Student: The target is an Fe-S oxidoreductase from Nitrospirota.

Target sequence: MLLDGYAVIDTGIDVAMRREEKQRGSTIACRQGCDVCCRQKDIPVYPHELVGIYWYASEQLGSGIREVVKQQLAGRQLGSPCPFLVDHACAIHPLRPASCRQFNVFTTPCAEGEDPYYSRRQDVLEPLEDYLDRAFAGVLTFYGVKDKADQARAVRTIRRQMLNLQSYDWSKLLAVMERPAAEHSVT

Starting nanobody sequence: QVQLVESGGGLVQAGGSLRLSCAASGLLFMFLAVGWFRQAPGKEREFVAAIDPIGFTDYADSVKGRFTISRDNSKNTQYLQMNSLKPEDTAVYYCAAEDPFGGRRPSDWDYWGQGTQVTVSS

In silico complex, binder last:
Amino acid sequence: MLLDGYAVIDTGIDVAMRREEKQRGSTIACRQGCDVCCRQKDIPVYPHELVGIYWYASEQLGSGIREVVKQQLAGRQLGSPCPFLVDHACAIHPLRPASCRQFNVFTTPCAEGEDPYYSRRQDVLEPLEDYLDRAFAGVLTFYGVKDKADQARAVRTIRRQMLNLQSYDWSKLLAVMERPAAEHSVT
Amino acid sequence: QVQLVESGGGLVQAGGSLRLSCAASGLLFMFLAVGWFRQAPGKEREFVAAIDPIGFTDYADSVKGRFTISRDNSKNTQYLQMNSLKPEDTAVYYCAAEDPFGGRRPSDWDYWGQGTQVTVSS
Repeated sequence: MLLDGYAVIDTGIDVAMRREEKQRGSTIACRQGCDVCCRQKDIPVYPHELVGIYWYASEQLGSGIREVVKQQLAGRQLGSPCPFLVDHACAIHPLRPASCRQFNVFTTPCAEGEDPYYSRRQDVLEPLEDYLDRAFAGVLTFYGVKDKADQARAVRTIRRQMLNLQSYDWSKLLAVMERPAAEHSVT
Repeated sequence: QVQLVESGGGLVQAGGSLRLSCAASGLLFMFLAVGWFRQAPGKEREFVAAIDPIGFTDYADSVKGRFTISRDNSKNTQYLQMNSLKPEDTAVYYCAAEDPFGGRRPSDWDYWGQGTQVTVSS
């Protein structure tokens, strides 16, 4: 299940954070309400993560947030913030992509318009890539791909076919969200 | 990027069964919605069945209870099991795919196979 894969990724992030906090003598600066990373032009997303985002946005959003997300999807232009950023928070937080989970900054919160990956790379957490690969393998098992060699090939393909959330064509999601909620379910 | 090839069509007597297969190219087939449409001569292409990446299925009322869509992601293949076939099921059957969800209209799908003929004799 996708949520089990995110638990593995979150575990790897916790391990990396504890190690680096000790070495640096400082702590993670990211906090609830920070939205600078949601305004970046490039937000990596993997193909299987799009499935989770579509499901959550179409089936799980409260009516008020759902309308805001629909308006943001409909009005997207080059340079728009992430369409799921609502009131300085991620509307799809339980299903946010691995890249959003793994991006963490030490010492000082991100400034308006800052991309710490370029402005202060030394303050950006180095994630443990083995945990990402383990998470992908678990997702593949859920989808019925159980052979280890097949999983290894599929993981390589998933990594190669990484997409940009900010430039992805969300028109089909918008079309689904414009329908009554009962019509989104399949029997 | 995605190519779809149908097989399993043919001639069958009313009340009989057929199983259609659709093989897809590409390792990420499992993250696509897949479905079947059909087109009888002189008619518009109509929705038959779909299965999304999460496993939810949708069927046209005319086939509900008789047809079953399924998928084997390890083989990049989907299937349509057609039971209790009727002469009105005679059509060219098309496999379709869409990222990550399709719909009931042909315009909701970007990827199509070439079609396979199913003929049900009375």

Tutor: All structures and binding outcomes here are computed, with nothing measured in the lab.

Student: How does the candidate with F31Y, in the binder's CDR1, fare?

Tutor: It ranks worse than the start. Binder F31 sits against target P47, H48, Y143 and I158, whereas the tyrosine version cannot be placed reliably. The added hydroxyl may be unwelcome in this largely nonpolar site.

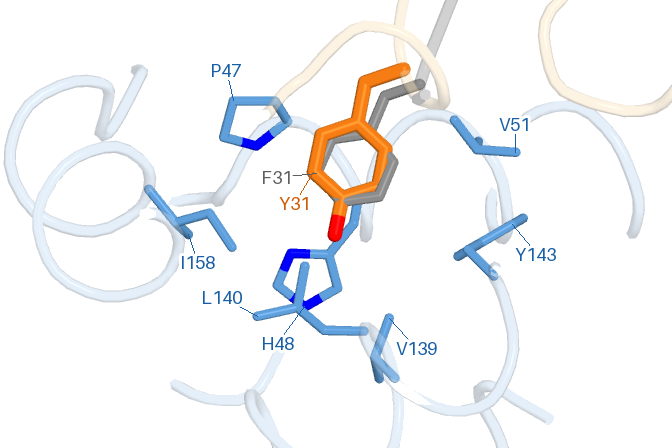
F31Y is shown near target P47, H48, Y143 and I158, with the old side chain gray, the new one orange and target residues blue. Each close-up shows one of several predicted models, with close polar atoms joined by dashes; a bond that most other predictions lack is treated as absent in the text.

Student: What about P100W in CDR3?

Tutor: Computed binding goes down. Binder P100 rests on target V51 and Y54, and with tryptophan no dependable complex emerges. Proline is compact and restricts the backbone, so either bulk or altered loop shape could be responsible.

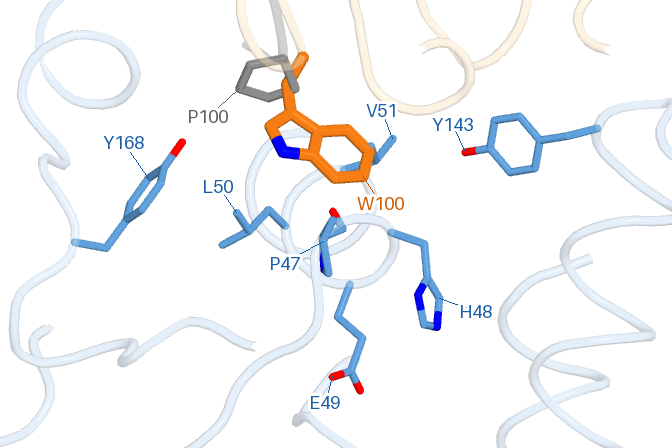
P100W is overlaid on the earlier design's pose, near target L50, V51 and Y168.

Student: And L28Q in CDR1 with F56L in CDR2?

Tutor: This candidate underperforms the start in silico. Binder L28 meets target P47, T157 and I158, while binder F56 touches target V186. Their replacements' contacts are uncertain. Polar glutamine plausibly suits that patch less well than leucine, but neither mutation is tested alone.

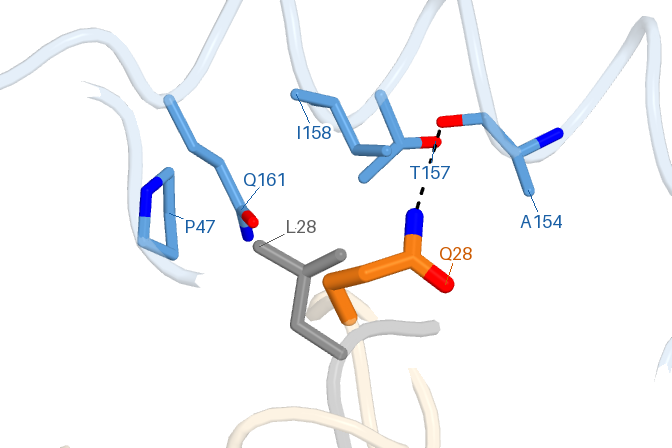
L28Q is shown with target P47, A154, T157 and I158.

Student: Suppose CDR2 takes P53Y and CDR3 takes F101P.

Tutor: That gives a poorer predicted binder. Originally, binder P53 contacts target V51 and binder F101 contacts target Y54; afterward, the docking is unresolved. Removing one proline and introducing another could reshape both loops.

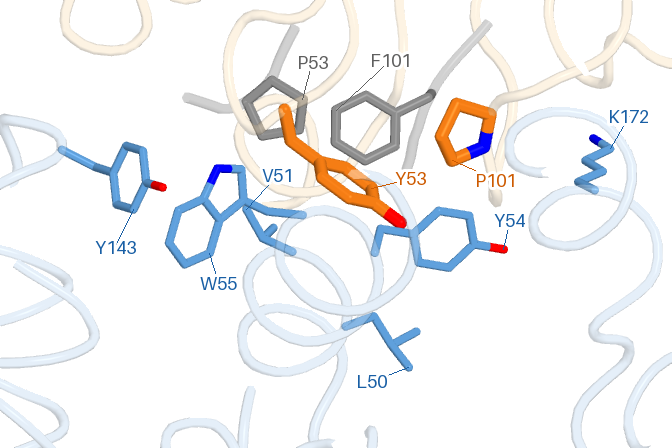
P53Y and F101P appear with target V51, Y54 and W55.

Student: How do E98D and P100L do together in CDR3?

Tutor: They rank worse, so the start remains the best design so far. Binder E98 forms a salt bridge with target K172, and binder P100 lies on target V51 and Y54. The candidate has no trustworthy arrangement to compare. Aspartate keeps the charge while leucine loses the ring, but this pair cannot separate their effects.

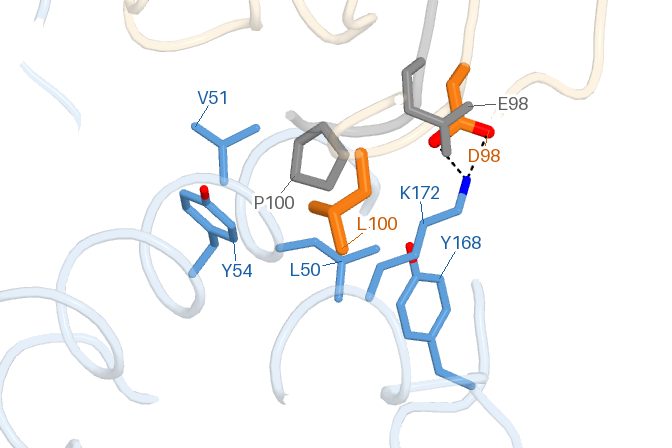
E98D and P100L appear with target V51, Y54 and K172.

Student: What if E98D comes with I54F in CDR2?

Tutor: Computed binding goes up, and both mutations carry forward. Binder F54 covers target V51 and W55, as isoleucine does, and the shorter binder D98 keeps the salt bridge to target K172. Elsewhere, binder S74 gains a hydrogen bond to target G144's backbone, and binder D99 and F101 reach target Y168 and V176, respectively. Binder F56 leaves target V186. An aromatic ring may suit the target's tryptophan, though the gain belongs to the pair.

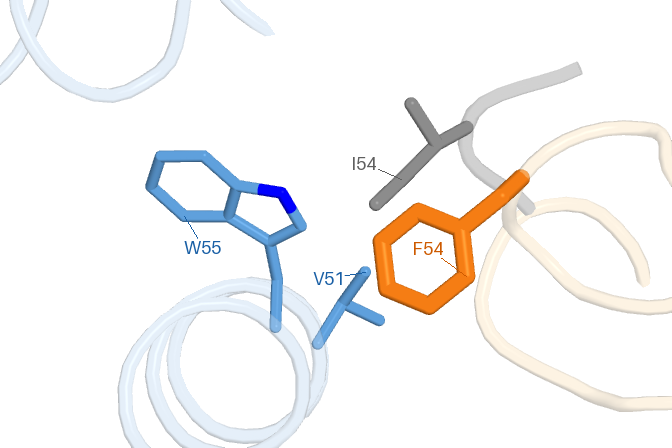
I54F is shown beside target V51 and W55.

Student: On that design, what do M30Q in CDR1 and P100L do?

Tutor: They make a far poorer predicted binder. Binder M30 nestles among target L140, Y143 and V145, while binder P100 here touches target Y54 and K172. No convincing placement remains after the mutations. An amide may fit methionine's greasy site badly, but P100L could also account for the drop.

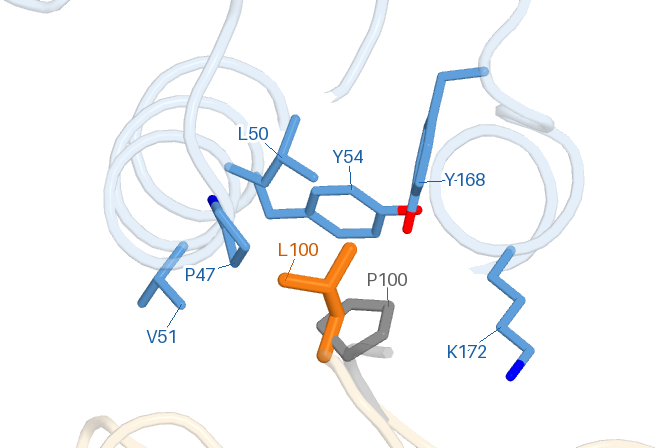
P100L is shown with target V51, Y54 and K172.

Student: How about F56K in CDR2 with D108E in CDR3?

Tutor: This candidate ranks better and becomes the best design so far. Binder position 56 has no stable target contact with either side chain. Binder D108 only grazes target K172, whereas E108 hydrogen-bonds to it through the binder's backbone. That suggests a shift in the loop, although either mutation could supply the gain.

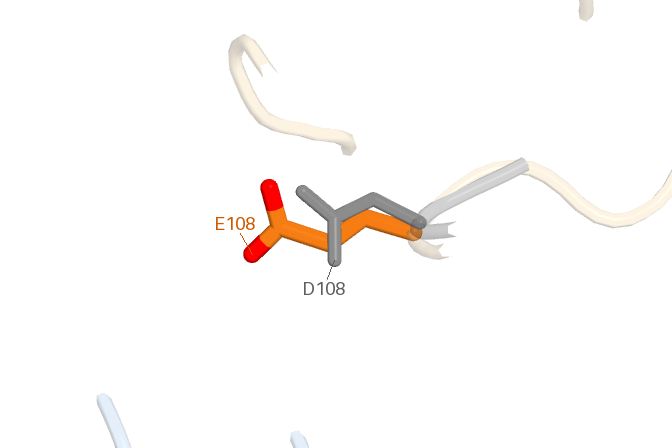
D108E is shown with no target residue near enough to draw.

Student: What happens with P100L and F101T side by side?

Tutor: Computed binding falls sharply. Binder P100 and F101 both lean on target Y54, with F101 also reaching target V176, and the mutated nanobody finds no clear position. Changing both may undermine CDR3's hydrophobic contact with the target.

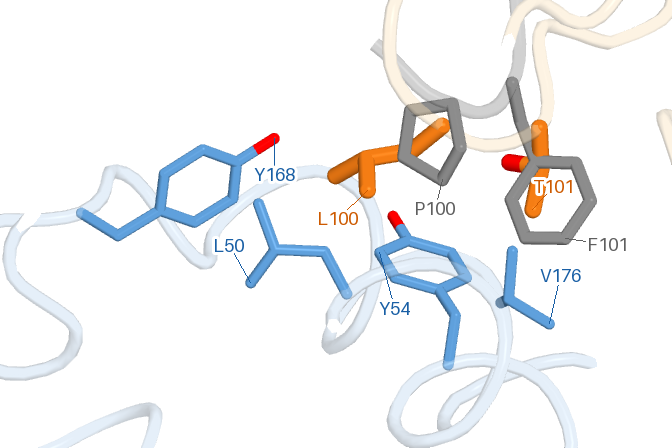
P100L and F101T appear with target Y54 and V176.

Student: And L27W alone, in CDR1?

Tutor: It ranks far worse. Binder L27 just brushes target T157 and Q161, while tryptophan settles against Q161. These contacts do not explain the loss.

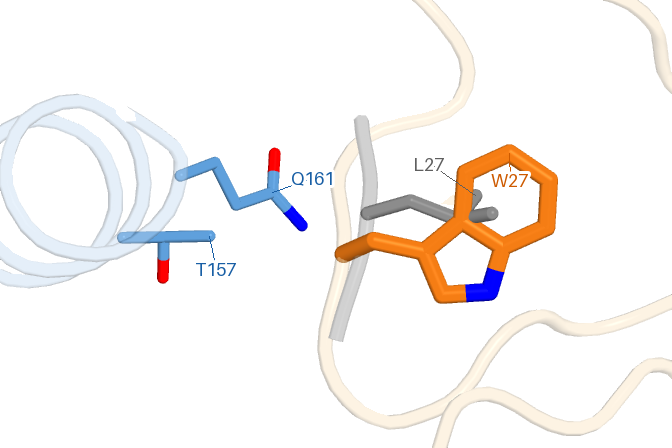
L27W is shown beside target T157 and Q161.

Student: What does P100L do by itself?

Tutor: It underperforms badly in silico. Binder P100 contacts target Y54, but with leucine the binding mode is undetermined. Since leucine is also nonpolar, proline's shape or backbone restraint is probably what matters, which fits the tryptophan result too.

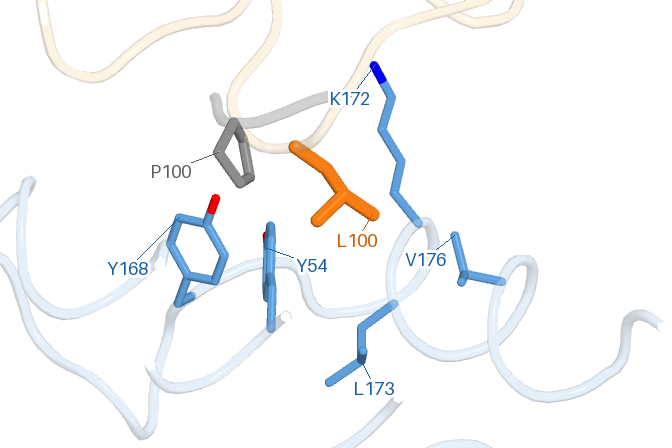
P100L is shown with target Y54, Y168, K172 and V176.

Student: What about F101T with P106A, also in CDR3?

Tutor: The result is a much poorer predicted binder. Binder T101 keeps phenylalanine's contact with target Y54 but loses target V176. Binder position 106 makes no lasting contact either way. Farther off, binder L28 loses target A154 and I158, and binder S74 loses its hydrogen bond to target G144, suggesting that the whole nanobody shifts.

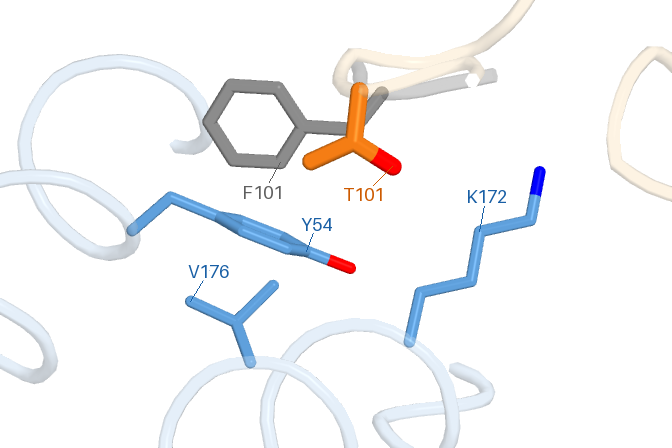
F101T is shown with target Y54, K172 and V176.

Student: And F101T without P106A?

Tutor: It also ranks far worse, so threonine alone suffices for a large loss. Binder F101 spans target Y54 and V176, while this candidate's placement is too uncertain to read. Either the smaller size or the polar hydroxyl could be the cause.

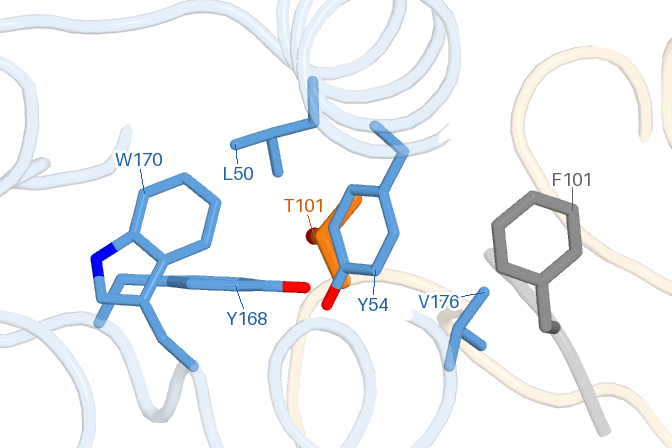
F101T is overlaid on the earlier design's pose, near target Y54, Y168 and V176.

Student: How does F101V compare?

Tutor: It outperforms the best design so far in silico and is kept. Binder V101 retains both target Y54 and V176. In addition, binder F31 reaches target V51, and binder D99 gains packing and a salt bridge with target K172. Valine is about threonine's size, with a methyl in place of the hydroxyl, so polarity looks like threonine's problem and the aromatic ring seems dispensable.

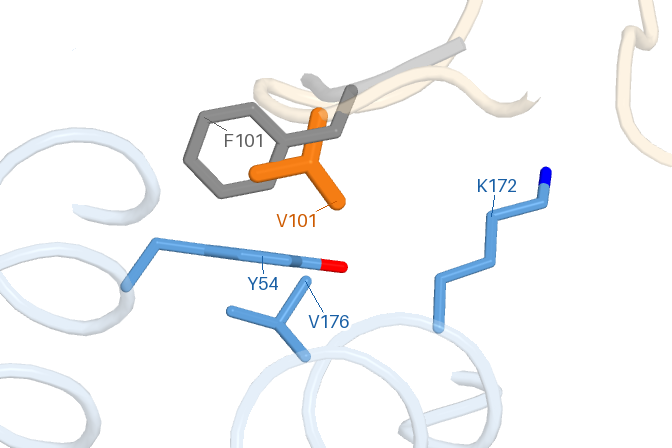
F101V is shown with target Y54, K172 and V176.

Student: With valine there, what do P53V and P100L do?

Tutor: Computed binding drops steeply. Binder V53 touches target V51 just as proline does. Binder P100 now spans target L50, V51 and Y54, and leucine keeps only L50 and Y54. The contacts just gained by binder F31 and D99 also disappear, including the salt bridge, so the disturbance seems to spread beyond the mutated sites.

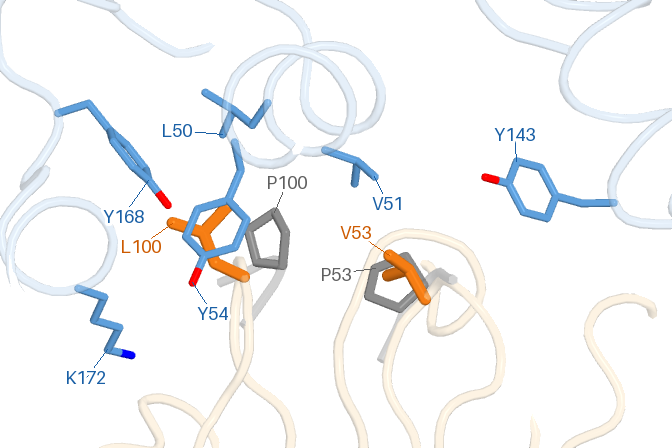
P53V and P100L appear with target L50, V51, Y54 and K172.

Student: And P100L alone on the V101 design?

Tutor: Again it is a far poorer predicted binder. Proline's fit against target L50, V51 and Y54 gives way to a complex that cannot be modelled with confidence. The preference for proline thus holds with either phenylalanine or valine next door.

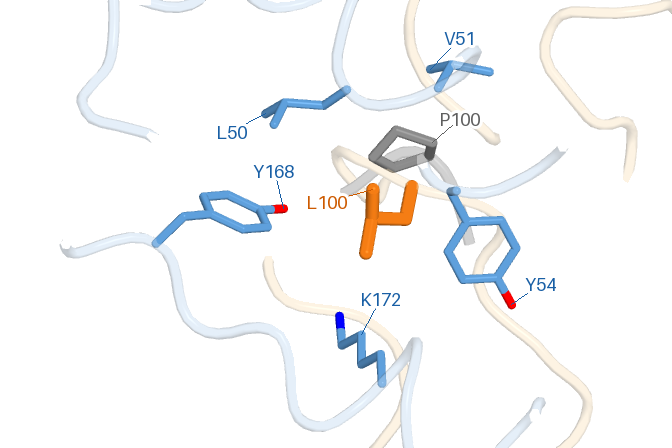
P100L is shown with target L50, V51 and Y54.

Student: Which design comes out best overall?

Tutor: The one carrying I54F, F56K, E98D, F101V and D108E. It ranks far better than the start, and its interface is predicted with moderate confidence.

Final sequence: QVQLVESGGGLVQAGGSLRLSCAASGLLFMFLAVGWFRQAPGKEREFVAAIDPFGKTDYADSVKGRFTISRDNSKNTQYLQMNSLKPEDTAVYYCAADDPVGGRRPSEWDYWGQGTQVTVSS

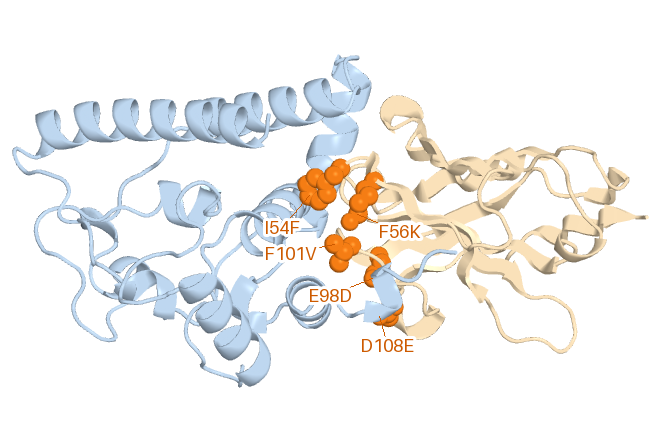
The final complex shows the target in pale blue and the binder in pale orange, with side chains that differ from the start as orange spheres.

Student: What does this target want from a binder?

Tutor: The predictions favor nonpolar side chains against its mostly helical site. In CDR1, binder L28 meets target A154, T157 and I158, binder M30 meets target L140, Y143 and V145, and binder F31 sits among residues including target P47, H48 and Y143. In CDR2, binder P53 and aromatic F54 share target V51, with F54 extending to target W55. In CDR3, they favor proline at binder position 100 and a small hydrophobic valine at 101, both against target Y54.

Polar contacts complete the modelled interface. Acidic binder D98 and D99 pair with target K172, which also hydrogen-bonds to binder E108's backbone, and binder framework residue N73 hydrogen-bonds to target Y143's backbone.

Single mutations argue against binder tryptophan at 27, tyrosine at 31, leucine or tryptophan at 100, and threonine at 101. Glutamine at 28 or 30, proline at 101 and replacements for P53 lose only in pairs, so the predictions count against them less firmly.